# Side-chain recognition between a minibinder and a Corynebacterium DUF6457 protein

The target is a DUF6457 domain-containing protein from Corynebacterium: MRGRMLVSDQDTEADRMDRMYEWLGVVCDEFDIDRELLDAVVPQLLDLTRDVAHGPSRPAAPMTAFLLGIAATRGERATDGTVAAETDTAALARRVLAGATRLQEMIAKEY

The starting minibinder has 63 residues: QDDDIFDDDDDIRIIALHAFLIGVAIVREERRRNGDGEIDEEIIKKAFKIILRISFKFFNDDE

The predicted pose of the binder on its target:
């Protein structure tokens, strides 16, 4: 469908961000992850990714994001007895943002 | 070649976000399969090694 491929002659950052969110939403659906997680965490994850890439190293940035996803989601297990008290998405987002903040503070101190 | 010459910031950003989602998915899948049992650390290590290989292939500062 060539008509759907028409992009403004200005491929803006906003357009690229929109396409990124749309695709990541599809990925979330595939993994049964609530898309609202993206709205909550992506801006800070992008900031963290930049800090890791410019501080420790560029290859470390995807590694750090992976480990943050692991660690934050393992926190869901820690609330096993009271999981129903907070939604899975809200609890996960909170843990991701807290972990990202902590990592960014470590990077600022050491790099 | 051209395959790793896209805007580096865009490439790093999207790969990191995929890696984040994979991390979430792995833990949730393991919990679903094992119930409240321990998460198989070998699965996490295997995924980590794959992401590490991709990260160095495309984002190594040494070129």
């Amino acid at each position: 469908m060539r008509g759907r491929m028409l992009v403004s002659d200005q491929d803006t950052e906003a357009d690229r961000m929109d396409r990124m969110y749309e695709w990541l939403g599809v990925v979330c659906d595939e993994f049964d992850i609530d898309r609202e997680l993206l709205d909550a965490v992506v801006p800070q994850l992008l900031d963290l990714t930049r800090d890791v890439a410019h501080g420790p190293s560029r290859p470390a940035a995807p590694m750090t994001a992976f480990l943050l996803g692991i660690a934050a989601t393992r926190g869901e297990r820690a609330t096993d007895g009271t999981v129903a008290a907070e939604t899975d998405t809200a609890a996960l987002a909170r843990r991701v943002l807290a972990g990202a903040t902590r990592l960014q503070e470590m990077i600022a101190k050491e790099y | 070649q051209d395959d790793d010459i896209f805007d580096d910031d865009d490439d790093i950003r999207i790969i990191a976000l995929h890696a984040f989602l994979i991390g979430v998915a792995i833990v949730r899948e393991e919990r679903r399969r094992n119930g409240d049992g321990e998460i198989d650390e070998e699965i996490i290590k295997k995924a980590f090694k794959i992401i590490l290989r991709i990260s160095f292939k495309f984002f190594n500062d040494d070129e």

The site is largely helical and nonpolar. Binder helix 1 lies along target residues including L24, V42, L45 and A65, while helix 2 covers target P59, M63 and L67. Both helices meet target P62, F66 and I70, and charged target residues such as R16, R58, R74 and E76 offer salt bridges.

Every structure and outcome described here comes from computational prediction, not measurement. Each variant is compared with the parent sequence, the best design up to that point, and only a superior variant takes its place.

## 1. A19M

The replacement A19M, in helix 1, is predicted to weaken binding. Methionine touches the same target residues as alanine, P62 and F66. Although binder R13 and H18 gain contacts, binder I26 loses target I70, and binder I44 loses both F66 and I70. The added bulk may hold neighboring side chains away from the surface.

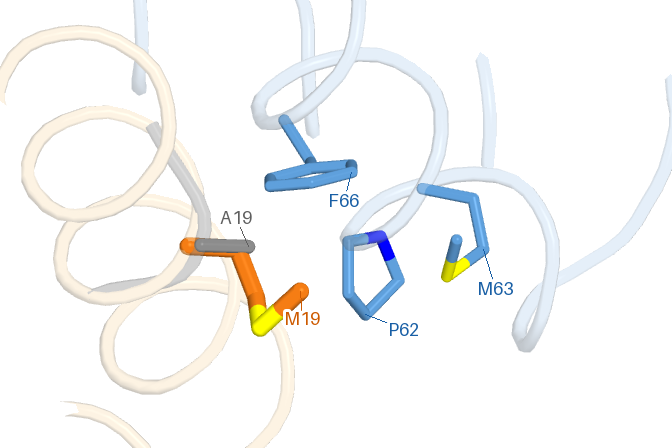
A19M beside target P62, M63 and F66, with the old side chain in gray, the new one in orange and target residues in blue. Each close-up shows one of several predicted models, with close polar atoms joined by dashes; a bond that most other predictions lack is treated as absent in the text.

## 2. G23L

G23L, also in helix 1, gives a large predicted loss. The glycine only grazes target F66, G69 and I70. The variant cannot be placed reliably on the target, so its contacts are unknown, but a reasonable inference is that the helix passes too close here to admit leucine.

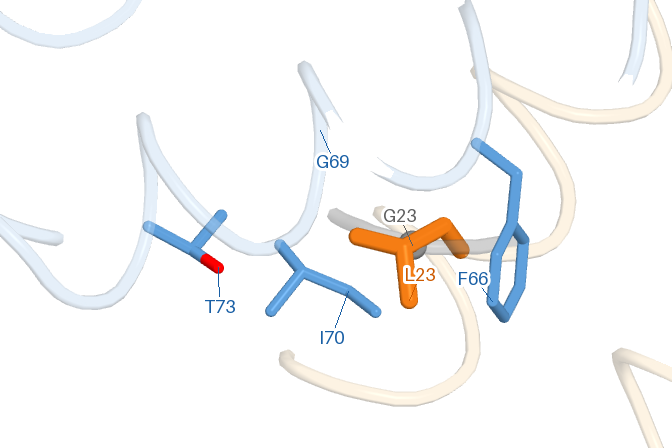
G23L with target F66, G69, I70 and T73.

## 3. L17V

Shortening a helix 1 side chain through L17V is disfavored by the calculation. Leucine reaches into a pocket formed by target M20, L24, V42, L45 and L46, whereas valine reaches only L24. Valine is also nonpolar, but it probably leaves much of the pocket empty.

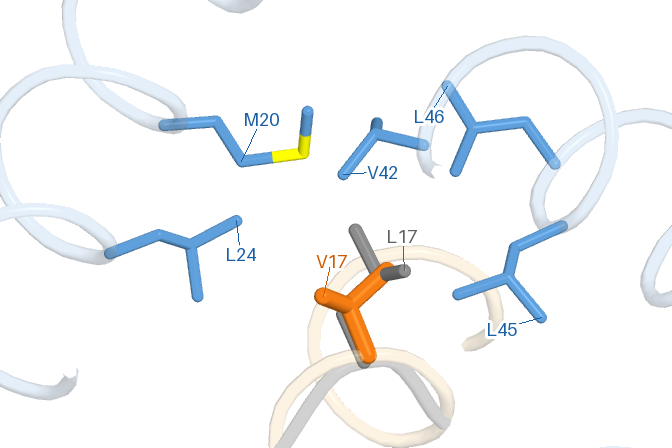
L17V among target M20, L24, V42, L45 and L46.

## 4. A19I

The A19I variant is inferior by the score. Isoleucine keeps alanine's contact with target F66 but loses P62, as does binder I15. New polar contacts from binder D8 and D9 to target R58 and H54 do not make up the difference. As with methionine, the space seems too tight for a larger residue.

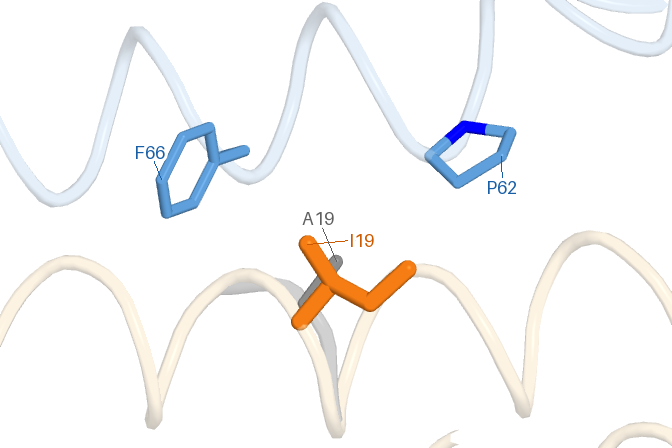
A19I next to target P62 and F66.

## 5. A16F

A16F, in helix 1, is predicted to be harmful. Alanine rests against target T49 and P62, while the ring leaves P62 and spreads over L45, L48, T49, A61 and A65. Meanwhile binder L17, I22 and I26 lose target L46, F31 and I70, respectively. Broader contact at one position apparently comes at the expense of fit along the helix.

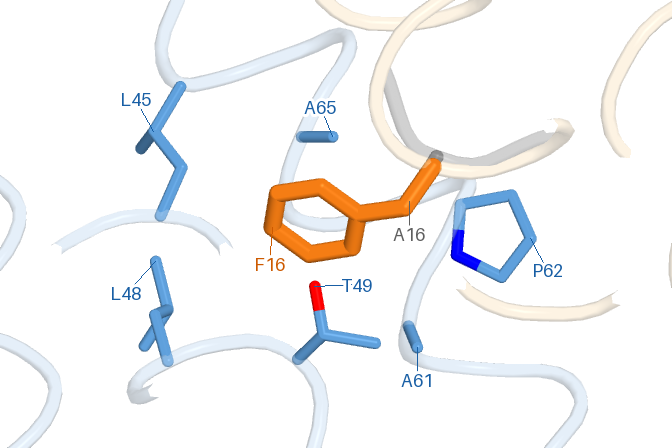
A16F with target L45, L48, T49, A61, P62 and A65.

## 6. F48I

In helix 2, F48I brings a predicted loss. Phenylalanine spans target M63, F66 and L67, and isoleucine falls short of L67. Farther along, binder S55 loses target P59 and binder F59 loses target P62, suggesting that the ring helps to seat this helix.

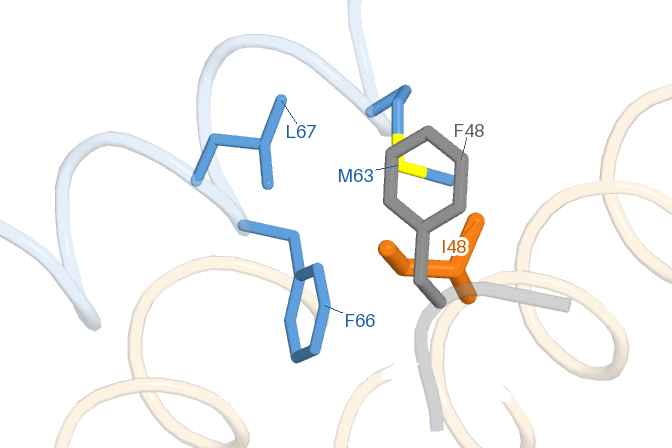
F48I against target M63, F66 and L67.

## 7. L52K

L52K, in helix 2, is predicted to strengthen binding, and the variant becomes the parent sequence. Both side chains lie against target M63, and the only other change is a lost contact between binder I22 and target F31, so the contacts do not explain the gain. Possibly the hydrocarbon stem of lysine covers M63 while its charged tip faces water.

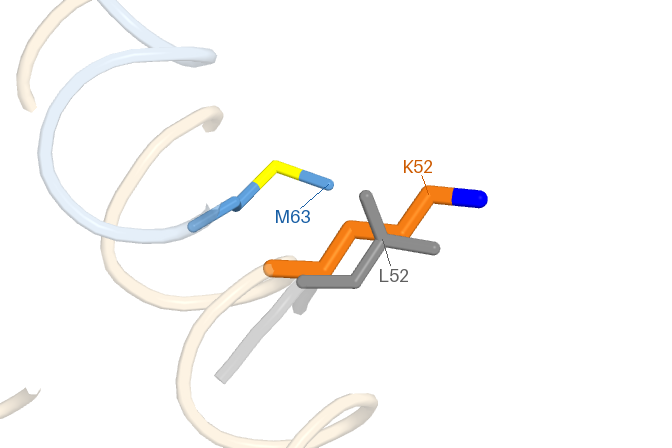
L52K beside target M63.

## 8. I12W

The calculation disfavors I12W, near the beginning of helix 1. Tryptophan retains isoleucine's contact with target R58 and adds P59 and P62, which leaves the loss unexplained. One possibility is crowding, since binder helix 2 already covers those prolines.

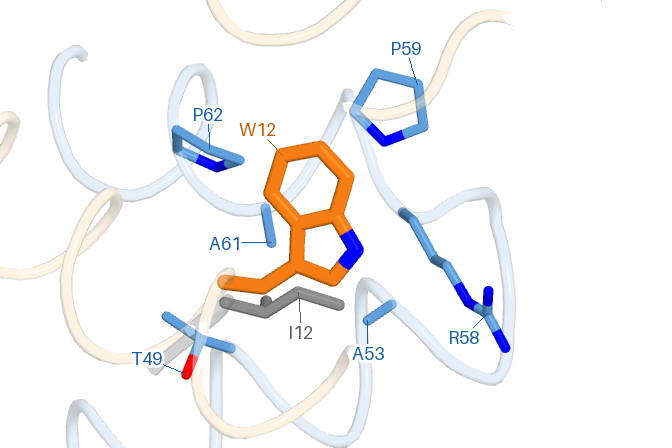
I12W with target T49, A53, R58, P59, A61 and P62.

## 9. F59L

F59L, near the end of helix 2, yields a predicted gain and joins L52K in the parent sequence. Leucine preserves the ring's contacts with target R58 and P62 and adds target P59. It also restores a backbone hydrogen bond to R58, present in the starting model but absent from the L52K model. The smaller side chain may let the helix end settle closer.

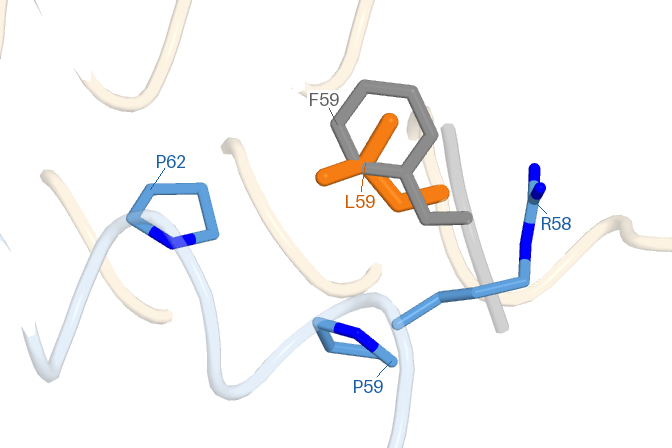
F59L beside target R58, P59 and P62.

## 10. A19M with K52 and L59

On the updated parent sequence, A19M is far inferior by the score. Methionine again touches target P62 and F66, but binder I22 loses F66, binder I26 loses target I70, and binder R31 no longer leans on target R74. New contacts from binder K46 and I50 to target F31 suggest a shifted binder. The retained replacements do not appear to have made room here.

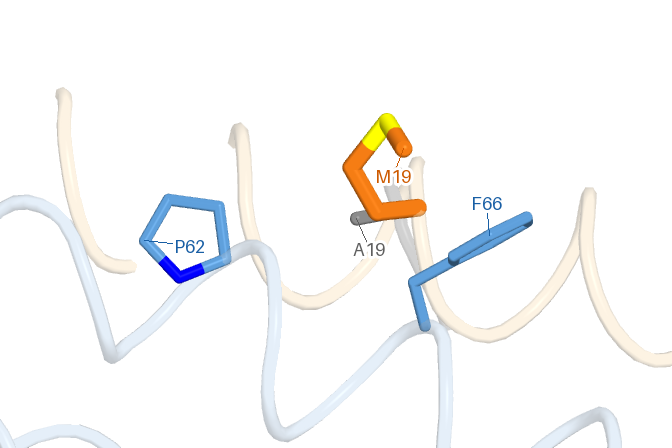
A19M with target P62 and F66.

## 11. I51V

I51V, in helix 2, is predicted to be harmless, but it offers no clear gain and is not kept. Valine maintains isoleucine's contacts with target P62, M63 and F66, and binder R28 picks up target T73. The extra carbon of isoleucine seems dispensable while this patch stays covered.

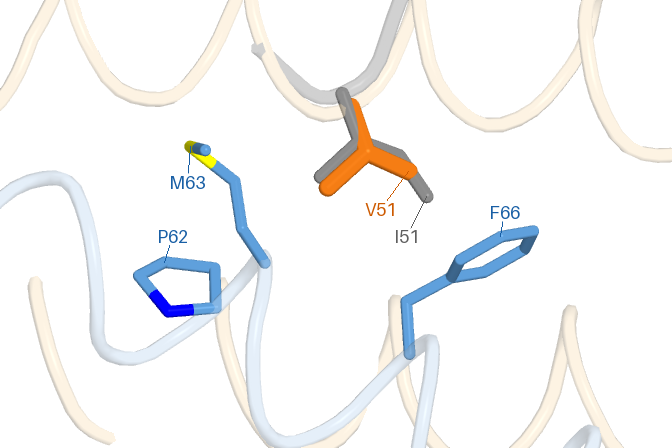
I51V against target P62, M63 and F66.

## 12. F20S

F20S, in the middle of helix 1, is predicted to weaken binding greatly. The ring occupies a pocket lined by target L37, V41, L45, A65, G69 and V96, of which serine touches only A65. The salt bridge from binder E41 to target R74 also disappears. A small polar side chain probably leaves a cavity, with a hydroxyl group ill suited to the nonpolar lining.

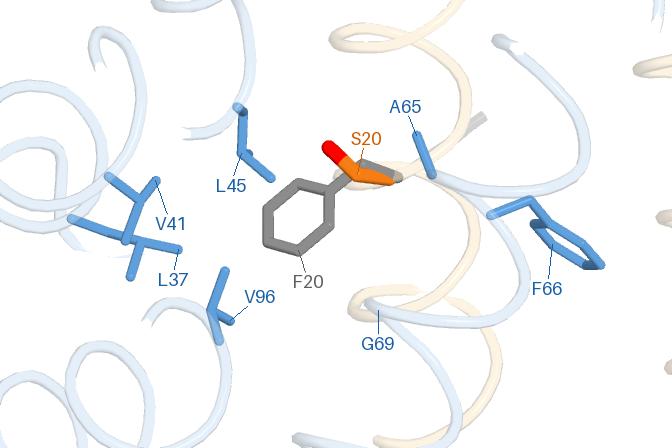
F20S among target L37, V41, L45, A65, F66, G69 and V96.

## 13. F48I with K52 and L59

Repeated on the current parent sequence, F48I produces a large predicted loss. Isoleucine now holds only target F66, giving up M63 as well as L67. Binder I22 and I26 lose nonpolar contacts, and binder E41 loses its salt bridge. Both tests of this replacement point to a need for the reach of the aromatic ring.

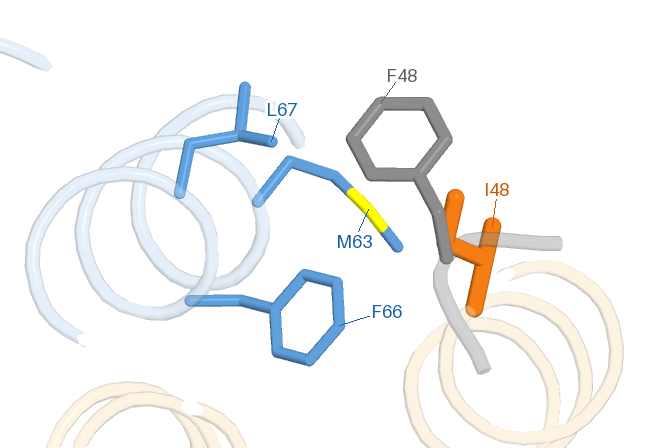
F48I with target M63, F66 and L67.

## 14. H18I

The helix 1 variant H18I is about level with the parent sequence by the score, so histidine stays. Its hydrogen bond to target W23 gives way to nonpolar contacts with target L24 and V27, and binder V24 gains target L92. The two kinds of interaction may be of similar worth here.

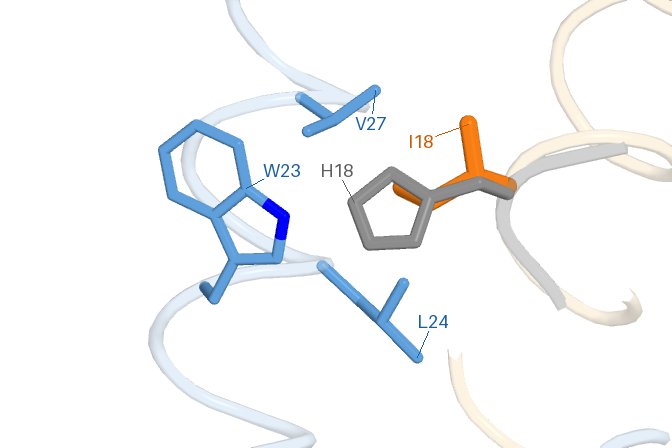
H18I near target W23, L24 and V27.

## 15. L17I

L17I is predicted to be harmful. Isoleucine keeps target L24, V42, L45 and L46 but misses M20. Since the two isomers are alike in size, shape is the likely cause. Like valine, isoleucine branches next to the backbone, which limits its reach and suits a helix less well.

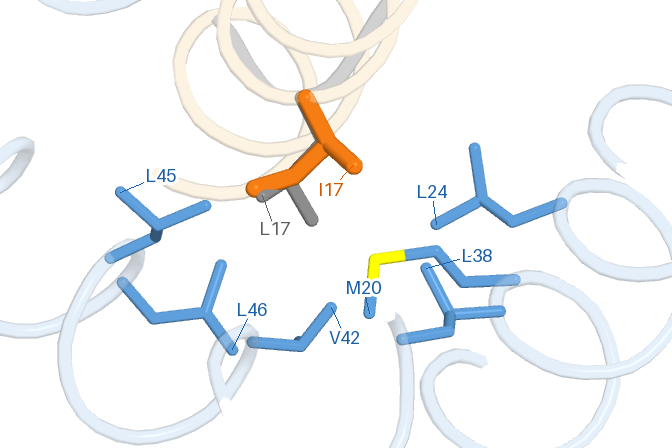
L17I among target M20, L24, L38, V42, L45 and L46.

## 16. I15L

I15L, in helix 1, leaves predicted binding essentially unchanged and is not carried forward. Either isomer touches target P62. Elsewhere, binder V24 gains target L92 while binder S55 loses P62. Branching seems to matter less at this modest contact than in the pocket around binder L17.

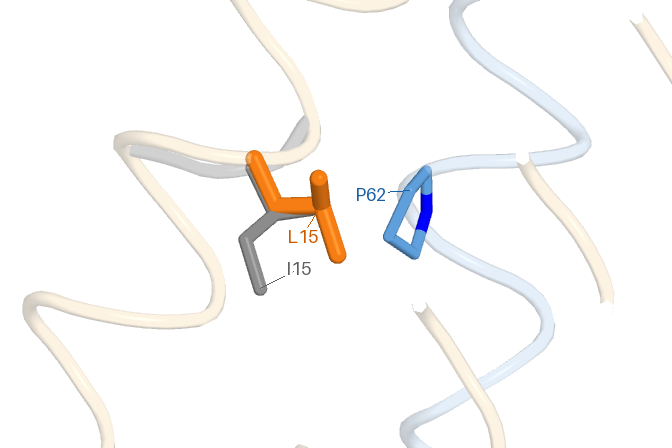
I15L beside target P62.

## 17. N60D

The calculation is indifferent to N60D, at the end of helix 2, and asparagine remains. Asparagine only brushes target P59, and aspartate lies more fully against it. The new charge forms no salt bridge, which may be why little changes.

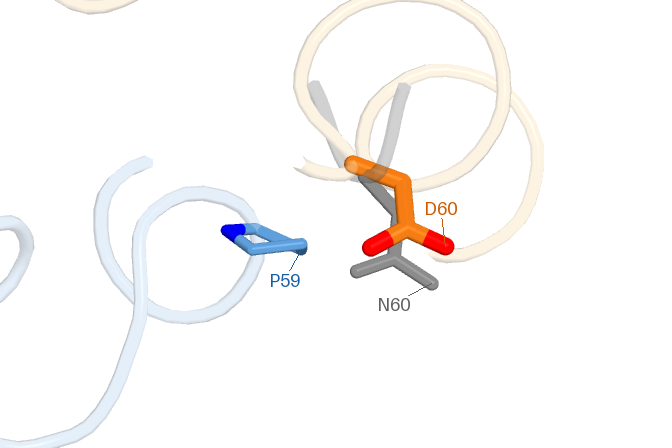
N60D next to target P59.

## 18. K52R

K52R gives neither a clear predicted gain nor a loss, so lysine is retained. Arginine also rests on target M63, and binder R31 adds a hydrogen bond to the backbone of target E76. Both residues offer a flexible stem with a positive tip, and either seems to serve.

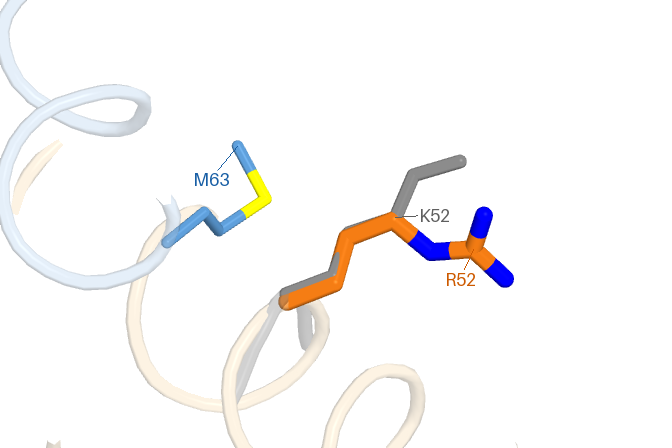
K52R with target M63.

## 19. I51F

I51F is strongly disfavored by the calculation. The ring keeps target F66 but loses P62 and M63, while binder I22, I26 and S55 lose target F66, I70 and P62, respectively. Given that valine is tolerated, the likely cause is excess bulk, which disturbs the seating of both helices.

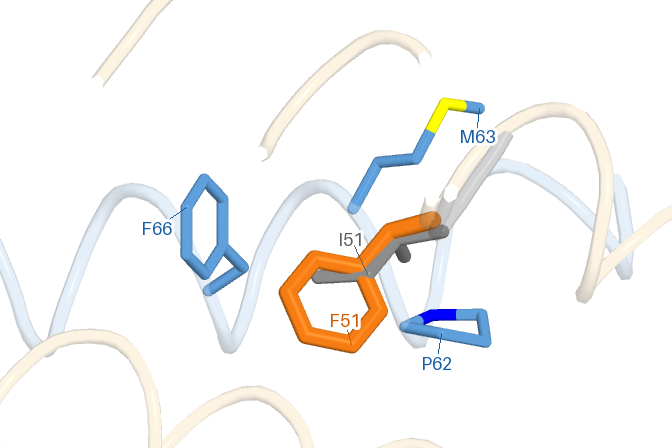
I51F against target P62, M63 and F66.

## The resulting design

The best design carries L52K and F59L. It is far superior to the starting sequence by the score, and its interface is predicted with confidence.

Its sequence is: QDDDIFDDDDDIRIIALHAFLIGVAIVREERRRNGDGEIDEEIIKKAFKIIKRISFKFLNDDE

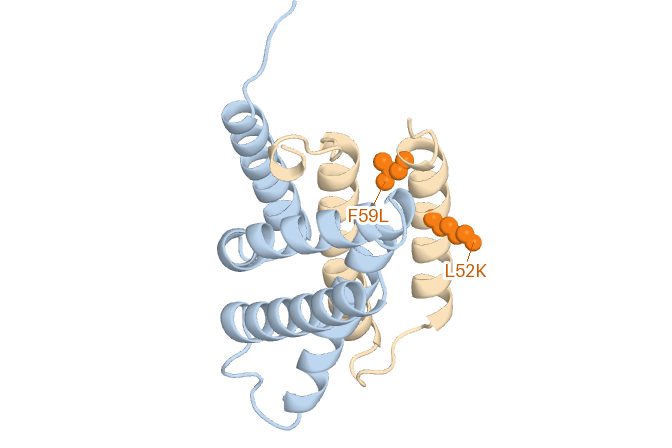
The whole final complex, with the target in pale blue, the binder in pale orange and the changed side chains, K52 and L59, as orange spheres.

## What this target wants from a binder

The predictions favor a closely fitted nonpolar core. On helix 1, binder F20 supplies a large ring to one pocket, and L17 fits its own pocket better than valine or isoleucine. On helix 2, binder F48 spans target M63, F66 and L67, while position 51 suits a compact branched residue, isoleucine or valine. Around this core, the calculation prefers lysine or arginine at binder position 52 and leucine at 59. Binder positions 15, 18 and 60 each tolerate the one alternative tried. Salt bridges to target E13, R16, R58, R74 and E76 appear in the final model, but no variant tests them directly.

The predictions argue against shrinking binder L17, F20 or F48, and against adding bulk at I12, A16, A19, G23 or I51. The alanines and the glycine probably allow helix 1 to lie close to the target. As A16F and I12W show, a side chain can touch more of this surface and still weaken predicted binding.